The starting design is a 126-residue nanobody directed at dynein light chain.

Target sequence: MEPGRSSADLLSPRQAIIKNVDLSEDGQADALLLTAEALTNFHENKDIAHFIKRGFEQKYGGVWHCIAGRDFGTYVTHEATNFIYFYMDGVAVLLYKCG

Starting nanobody: QVQLQESGGGLVQAGGSLRLSCAASGGDIWPGSMAWFRQAPGKAREFAAGITPVYDDTDYEDSVKGRFTISRDNAKNTMYLQMNSLKPEDTAVYYCAAGRFVKDRGLSRPERYSYWGKGTQVTVSS

Computed backbone of the complex, before any changes:
Amino acid sequence: MEPGRSSADLLSPRQAIIKNVDLSEDGQADALLLTAEALTNFHENKDIAHFIKRGFEQKYGGVWHCIAGRDFGTYVTHEATNFIYFYMDGVAVLLYKCG
Amino acid sequence: QVQLQESGGGLVQAGGSLRLSCAASGGDIWPGSMAWFRQAPGKAREFAAGITPVYDDTDYEDSVKGRFTISRDNAKNTMYLQMNSLKPEDTAVYYCAAGRFVKDRGLSRPERYSYWGKGTQVTVSS
């Protein structure tokens, strides 16, 4: 570590890979932002998914569903323009609106 | 860059009420946490109230519990502090603060906040 730099100044951005999406650019940015915050603050996949779902419901309204984890397949019905499936730091996240 | 602007301060009689607002500009605060801190003359800046956005969990300094209510409006990028049953001891400059989401009871720690307003004076006369 260089003299005069704190370890906080070296925080790396998280890596995200969008696999499938039907969601606005702003919604995509928000999904990634919420997921980054969730991964920073929670360890368990259920808590990660819960945070993301509640965040989207708070900002966008409606009933959203979120699954976070590894090694799962997905097949869901979703409202048009309200779906994203992505990875962040090796965690798969499915987020969609239905209901 | 995010800038925070407080408003709603002023002079009020003991027992009265004020509502403070903190408007954010230059960027969206959500899903970050926000708080109000206050500084009375000759004293250190102290936590008054904080709120997390996603779960809407709140935390209050003991002396203001039941009298102050923090809330937020994400669409307006604005946080509010409703202050009721005001006491002379509430006289202070009130600062709005914003930062990243805080999972635990860390809302009261000023180092958690990256953005600060310039403050608004609240004076409560006896």

Residues are numbered sequentially along each chain, not by an antibody scheme. All structures here are modeled, so every effect on binding is a prediction rather than a measurement.

The nanobody lays its three binding loops against a largely helical surface. In CDR1, Asp28 pairs with target Lys59, while Trp30 and Pro31 gather around target Leu34. In CDR2, Val54 and Tyr55 cover target Phe51 and Arg54. In CDR3, Arg100 pairs with target Glu37, and Phe101 and Lys103 meet target Asn41.

## Step 1: Position 56

The first change is aspartate 56 to threonine, in CDR2, where the aspartate hydrogen-bonds to target Gln58. Relative to the starting design, predicted affinity decreases sharply. No reliable binding arrangement emerges, so the cause is uncertain, though threonine's branched shape may fit poorly here.

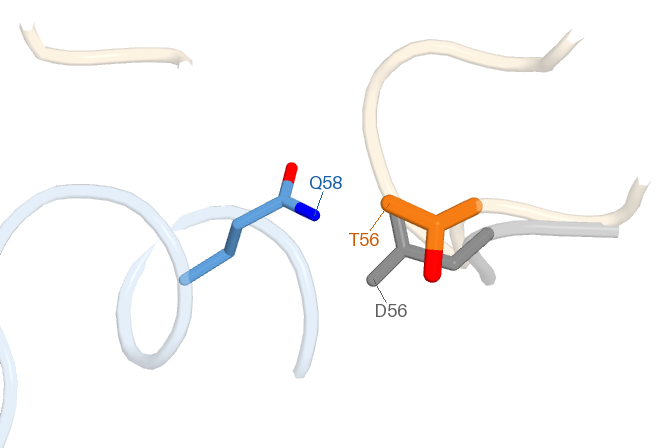
Aspartate 56 to threonine on the earlier pose, with the old side chain gray, the new one orange and target Gln58 blue. Throughout, dashed lines are the polar contacts of just the one model drawn; the text counts only contacts that most of the models share.

## Step 2: Positions 53, 100 and 101

Three changes come together: proline 53 to arginine, arginine 100 to phenylalanine and phenylalanine 101 to leucine. Pro53 in CDR2 grazes target Gln58, Arg100 pairs with target Glu37, and Phe101 rests on target Asn41 and Phe51. Afterward, computed affinity is much lower. The nanobody cannot be placed with confidence, and no single change can be blamed.

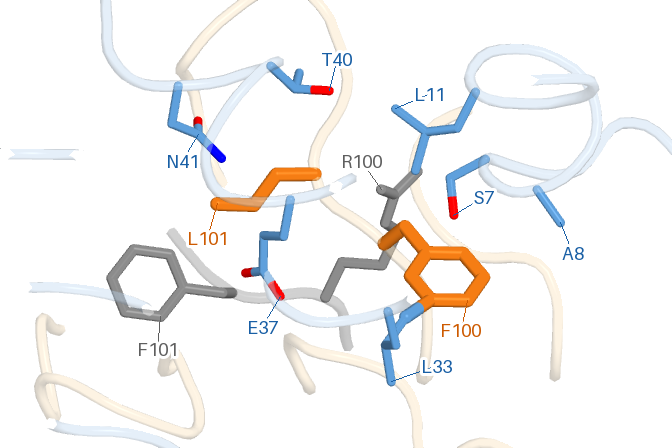
Arginine 100 to phenylalanine and phenylalanine 101 to leucine, near target Leu33, Glu37 and Asn41.

## Step 3: Position 101

Changing phenylalanine 101 to lysine replaces the ring lying against target Asn41 and Phe51. The expected effect on affinity is detrimental. The lysine finds no lasting partner, the nanobody shifts, and its Lys103 stops packing against target Asn41 and Phe42. A flexible, charged chain is probably a poor substitute for a broad nonpolar ring.

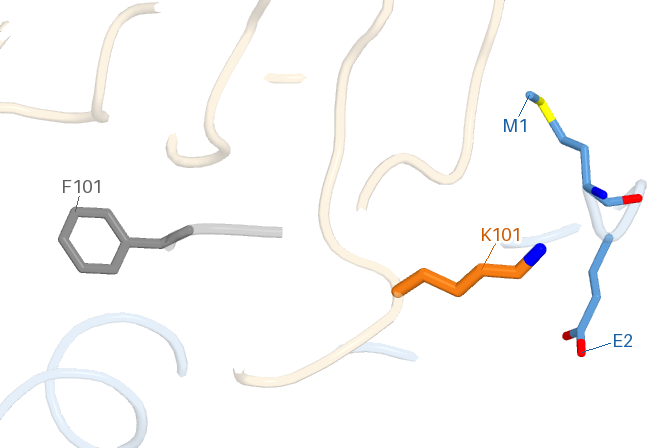
Phenylalanine 101 to lysine on the new pose, with target Met1 and Glu2.

## Step 4: Position 29

Isoleucine 29 to leucine alters a CDR1 residue with no stable target contact. Against the starting design, the variant is predicted to bind tighter, and it becomes the current lead. Leu29 also stays off the target, but the backbone of binder Phe101 gains a hydrogen bond to target Asn41. The benefit may be indirect, through the way the loops settle.

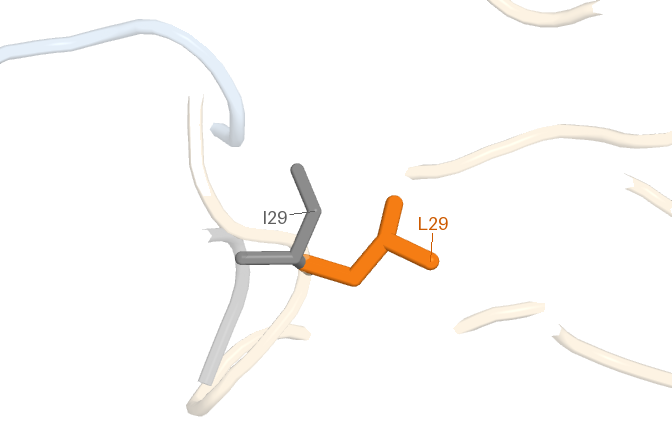
Isoleucine 29 to leucine, with no target residue close enough to draw.

## Step 5: Position 109

Arginine 109 to aspartate reverses a CDR3 charge that has no regular partner on the target. In the model, this should raise affinity, and the change joins Leu29 in the current lead.

Asp109 makes no lasting contact either, but the nanobody repositions. Its Pro53 now meets target Glu37 and Phe51, and Tyr55 reaches target Phe42, while Arg100 gives up its salt bridge and Phe101 leaves target Asn41. Altered charge may favor this arrangement from a distance.

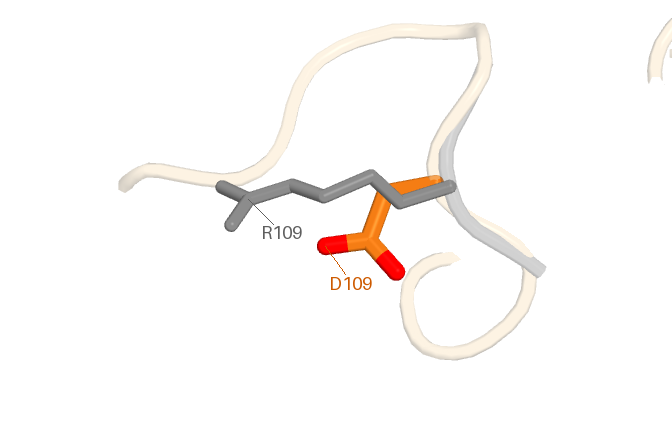
Arginine 109 to aspartate, with no target residue within drawing range.

## Step 6: Position 102

Valine 102 to isoleucine enlarges a CDR3 residue that brushes target Ser7, Ala8, Thr40 and Asn41. The prediction is that binding is likely looser than in the current lead. Ile102 retains only a glancing contact with target Asn41, but such faint contacts do not clearly explain the loss.

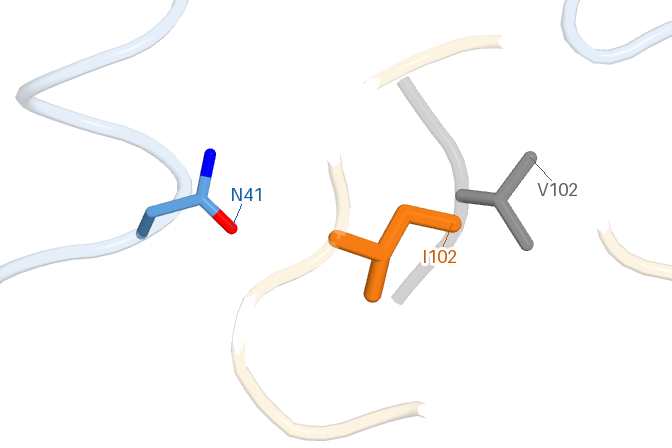
Valine 102 to isoleucine beside target Asn41.

## Step 7: Position 32

Glycine 32 to aspartate adds a side chain at a CDR1 position without steady target contact. Relative to the current lead, modeled affinity falls steeply. No dependable pose remains. The loop may need glycine's small size or flexibility, or the new acid may repel target Glu37.

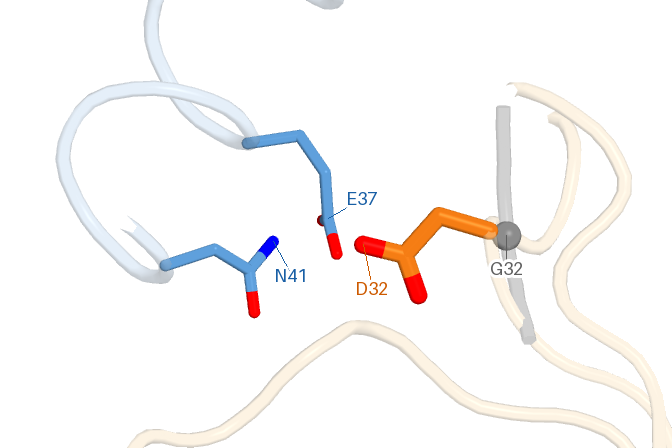
Glycine 32 to aspartate on the earlier pose, with target Glu37 and Asn41.

## Step 8: Position 31

Proline 31 to leucine replaces a CDR1 ring that touches target Leu33, Leu34 and Glu37. After the change, predicted affinity is about the same, and proline stays. Leu31 keeps both target leucines, while a shift in pose trades some CDR2 contacts for CDR3 ones. Either nonpolar residue seems to suit this patch.

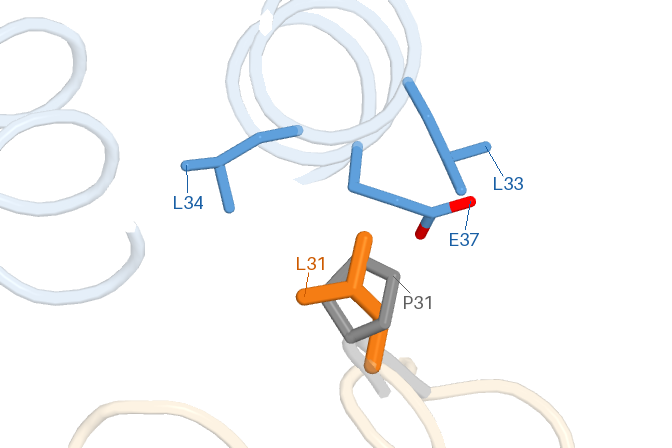
Proline 31 to leucine, with target Leu33, Leu34 and Glu37.

## Step 9: Position 101

The change is phenylalanine 101 to leucine. In the current lead, Phe101 nestles among target Ser12, Pro13, Leu33, Ala36 and Glu37, and its backbone hydrogen-bonds to that glutamate. The computed effect on affinity is unfavorable. Leucine, like lysine earlier, holds no stable contact, suggesting that the site needs the ring's size and shape as well as its nonpolar character.

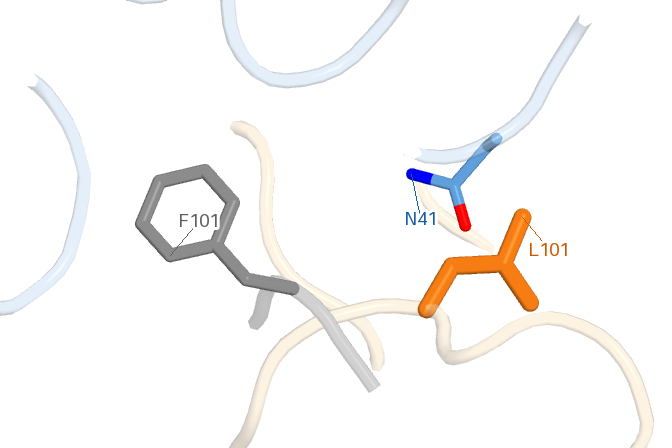
Phenylalanine 101 to leucine on the new pose, with target Asn41.

## Step 10: Positions 28, 32 and 101

This step combines aspartate 28 to serine, glycine 32 to aspartate and phenylalanine 101 to leucine. Asp28 pairs with target Lys59, Gly32 has no steady partner, and Phe101 occupies the site just described. The variant is predicted to bind far more weakly than the current lead. It has no convincing pose. Two of these changes were already harmful alone, but each one's share here is unknown.

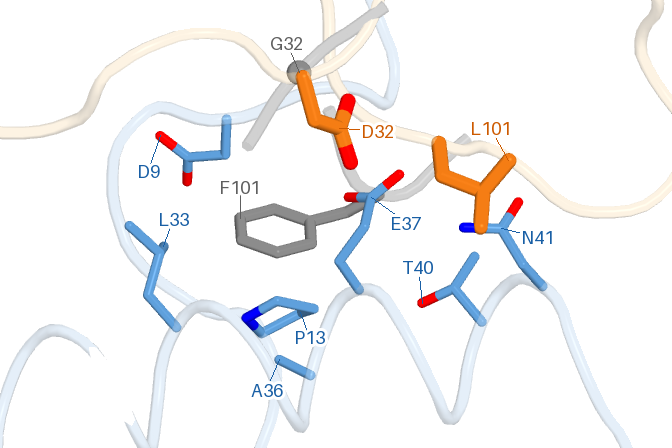
Phenylalanine 101 to leucine and glycine 32 to aspartate on the earlier pose, near target Pro13, Leu33, Ala36 and Glu37.

## Step 11: Position 28

Aspartate 28 to serine now comes alone, replacing the salt-bridge partner of target Lys59. By computation, this should lower affinity. Ser28 holds no contact, and the nanobody slips, undoing the contact exchanges of step 5. The charge pair probably helps to anchor CDR1, which a short, neutral serine cannot do.

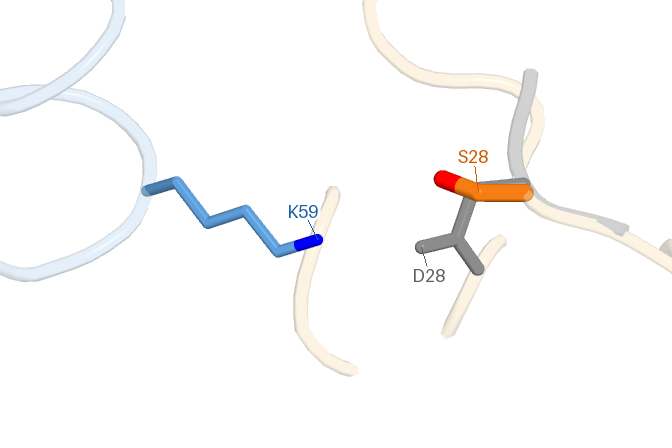
Aspartate 28 to serine beside target Lys59.

## Step 12: Position 30

Tryptophan 30 to phenylalanine alters a CDR1 residue that lies against target Asp30, Leu34, Gly55 and Lys59 and hydrogen-bonds to target Gln58. Modeling indicates that binding is likely much looser than in the current lead. The smaller ring touches only target Gly55, Gln58 and Lys59, without the hydrogen bond, and both other loops lose contacts as the pose moves. Tryptophan's double ring appears necessary to span this surface.

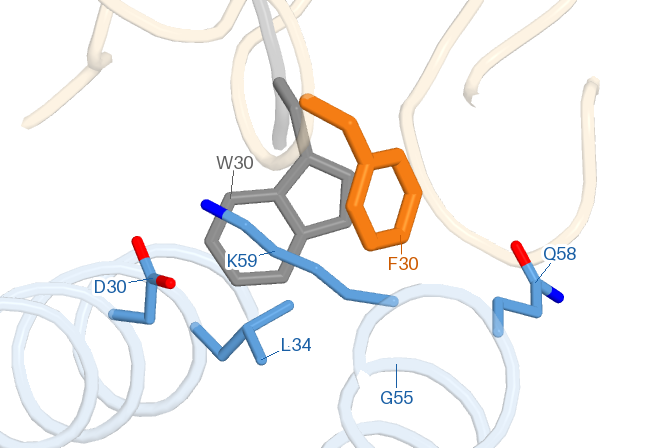
Tryptophan 30 to phenylalanine, with target Asp30, Leu34, Gly55, Gln58 and Lys59.

## Step 13: Position 56

Aspartate 56 to asparagine neutralizes the residue that hydrogen-bonds to target Gln58. Predicted affinity is roughly maintained, and the current lead keeps aspartate. Asn56 only skims target Gln58, so neither the charge nor the bond seems essential. Since asparagine resembles aspartate in outline, shape is the likelier explanation for the threonine result.

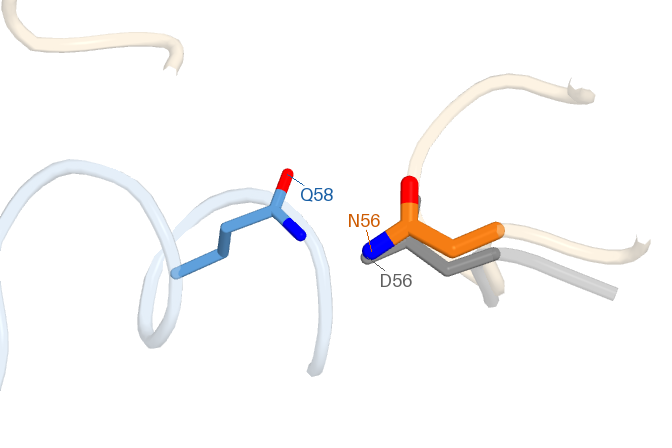
Aspartate 56 to asparagine beside target Gln58.

## Step 14: Position 100

Arginine 100 to glycine removes a side chain that now leans on target Leu33 and hydrogen-bonds to the backbone of target Leu10. After the change, expected affinity is lower. Gly100 scarcely reaches target Glu37, and the shifted nanobody loses two hydrogen bonds to target Gln58 while bringing its Lys103 near the like-charged target Arg14. A substantial side chain here may help hold CDR3 in place.

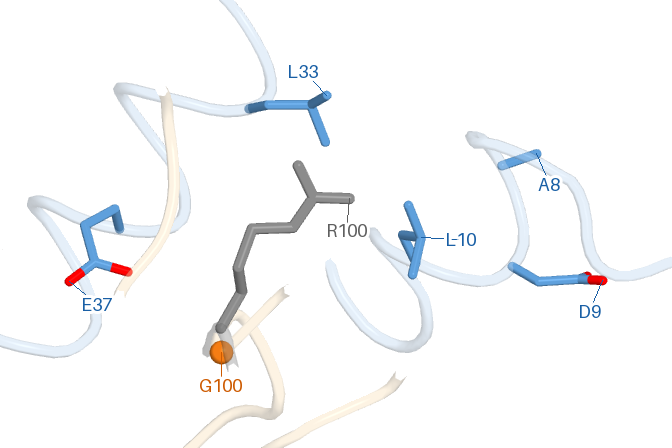
Arginine 100 to glycine, near target Leu10, Leu33 and Glu37.

## Step 15: Position 55

Tyrosine 55 to phenylalanine removes one hydroxyl from CDR2. The tyrosine sits among target Phe42, His50, Phe51 and Arg54, hydrogen-bonding to that His50 and the backbone of Phe51. The predicted effect on affinity is strongly detrimental. Phenylalanine keeps all four neighbors but neither bond, and the pose shifts. The hydroxyl therefore seems to fix the ring in its site.

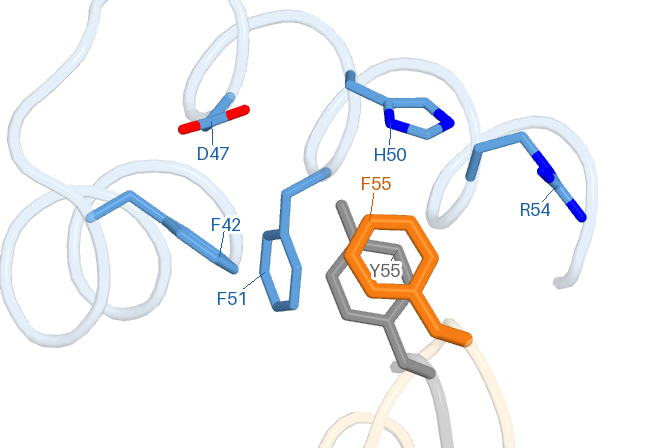
Tyrosine 55 to phenylalanine, with target Phe42, His50, Phe51 and Arg54.

## Step 16: Positions 30, 101 and 103

The changes are tryptophan 30 to aspartate, phenylalanine 101 to asparagine and lysine 103 to tyrosine. Trp30 spans target Leu34 and Lys59, Phe101 lies by target Pro13 and Ala36, and Lys103 lightly touches target Thr40 and His43. Against the current lead, the variant binds far more weakly in the model. No trustworthy complex forms. Trading two well-packed rings for small polar groups is a plausible cause, although the three effects cannot be separated.

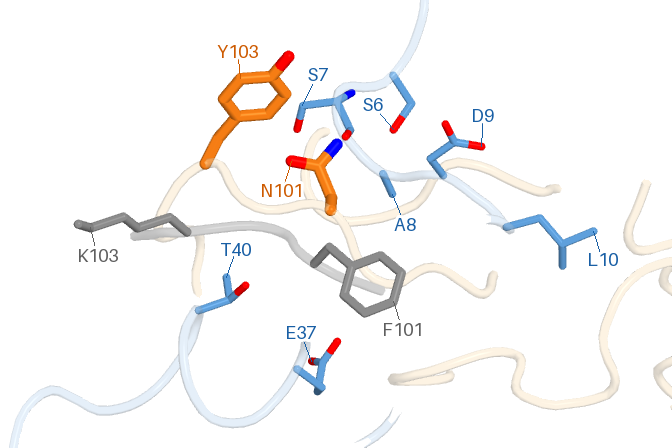
Phenylalanine 101 to asparagine and lysine 103 to tyrosine on the earlier pose, near target Leu10, Glu37 and Thr40.

## Step 17: Position 55

Tyrosine 55 to asparagine puts a small amide where the ring meets target Phe42, His50, Phe51 and Arg54. According to the model, this should greatly lower affinity. The nanobody's placement becomes uncertain. Asparagine can form hydrogen bonds, but probably lacks tyrosine's reach and packing surface.

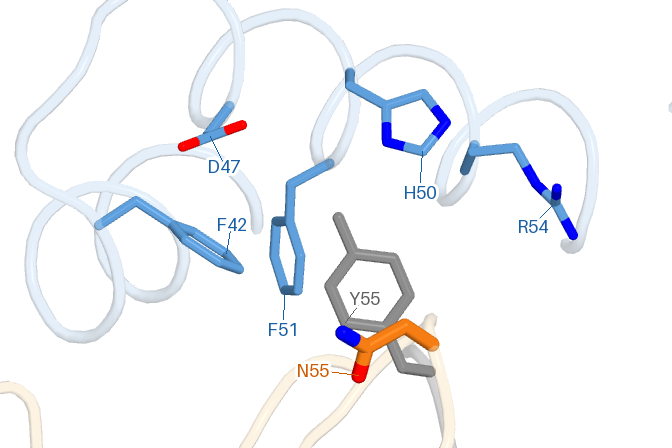
Tyrosine 55 to asparagine, with target Phe42, His50, Phe51 and Arg54.

## Step 18: Positions 100, 111 and 114

CDR3 receives three changes: arginine 100 to tyrosine, glutamate 111 to alanine and serine 114 to asparagine. Arg100 contacts target Leu10 and Leu33, Glu111 grazes target Ser6, and Ser114 rests on target Ala8. The prediction is that binding is likely tighter, and all three enter the current lead.

Tyr100 lies against target Leu10, while Ala111 and Asn114 have no lasting contacts. As the pose adjusts, binder Trp30 moves its hydrogen bond from target Gln58 to the backbone of target Gly55. A ring against leucine may help, but the credit belongs to the combination.

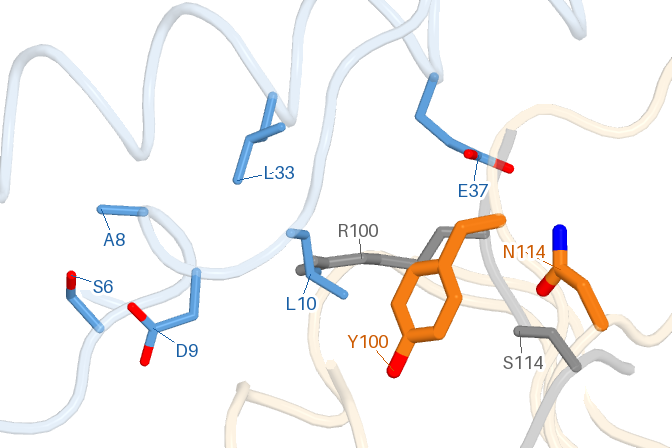
Arginine 100 to tyrosine and serine 114 to asparagine, near target Ala8, Leu10 and Leu33.

## Step 19: Position 55

Tyrosine 55 to leucine replaces the hydrogen-bonded ring among target Phe42, His50, Phe51 and Arg54. Relative to the current lead, computed affinity decreases greatly. Leu55 touches only target Arg54, and binder Phe101 slides away from target Ser12 and Pro13. Nonpolar bulk alone apparently cannot satisfy this site.

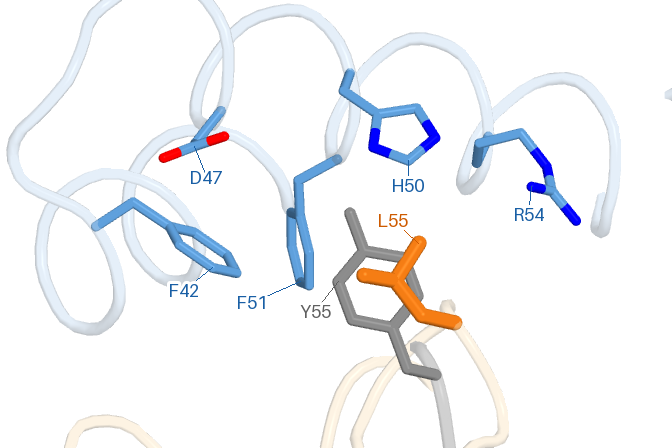
Tyrosine 55 to leucine, with target Phe42, His50, Phe51 and Arg54.

## The resulting design

The best design is the lead from step 18, predicted to bind far better than the start, with a confidently modeled interface. It carries isoleucine 29 to leucine, arginine 100 to tyrosine, arginine 109 to aspartate, glutamate 111 to alanine and serine 114 to asparagine.

Final sequence: QVQLQESGGGLVQAGGSLRLSCAASGGDLWPGSMAWFRQAPGKAREFAAGITPVYDDTDYEDSVKGRFTISRDNAKNTMYLQMNSLKPEDTAVYYCAAGYFVKDRGLSDPARYNYWGKGTQVTVSS

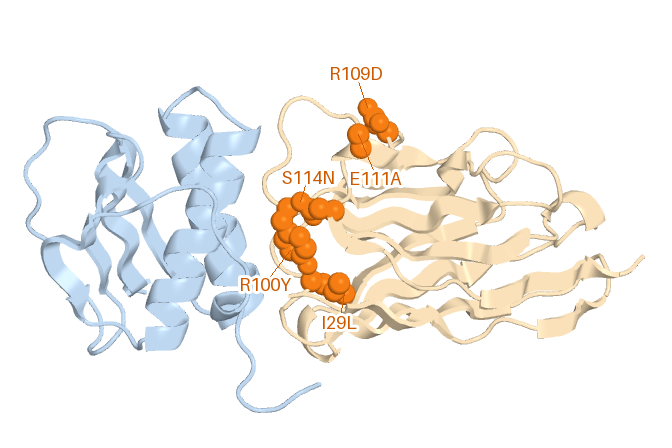
The final complex, with the target pale blue, the binder pale orange and the side chains that differ from the start as orange spheres.

The predictions favor a binder with an aromatic anchor in each loop. Trp30 supplies a wide ring between target Leu34 and Lys59. Tyr55 supplies both a ring and a hydroxyl at target His50 and Phe51. Phe101 fills the site around target Ser12, Pro13, Ala36 and Glu37.

In support, they favor an acid at binder position 28 facing target Lys59 and a large side chain at 100 beside target Leu10. Binder Leu29 and Asp109 appear to help indirectly, while position 31 tolerates leucine and position 56 asparagine. The changes to avoid in the binder are shrinking any aromatic anchor, even by a hydroxyl, and introducing serine at 28, aspartate at 32, threonine at 56, glycine at 100 or isoleucine at 102.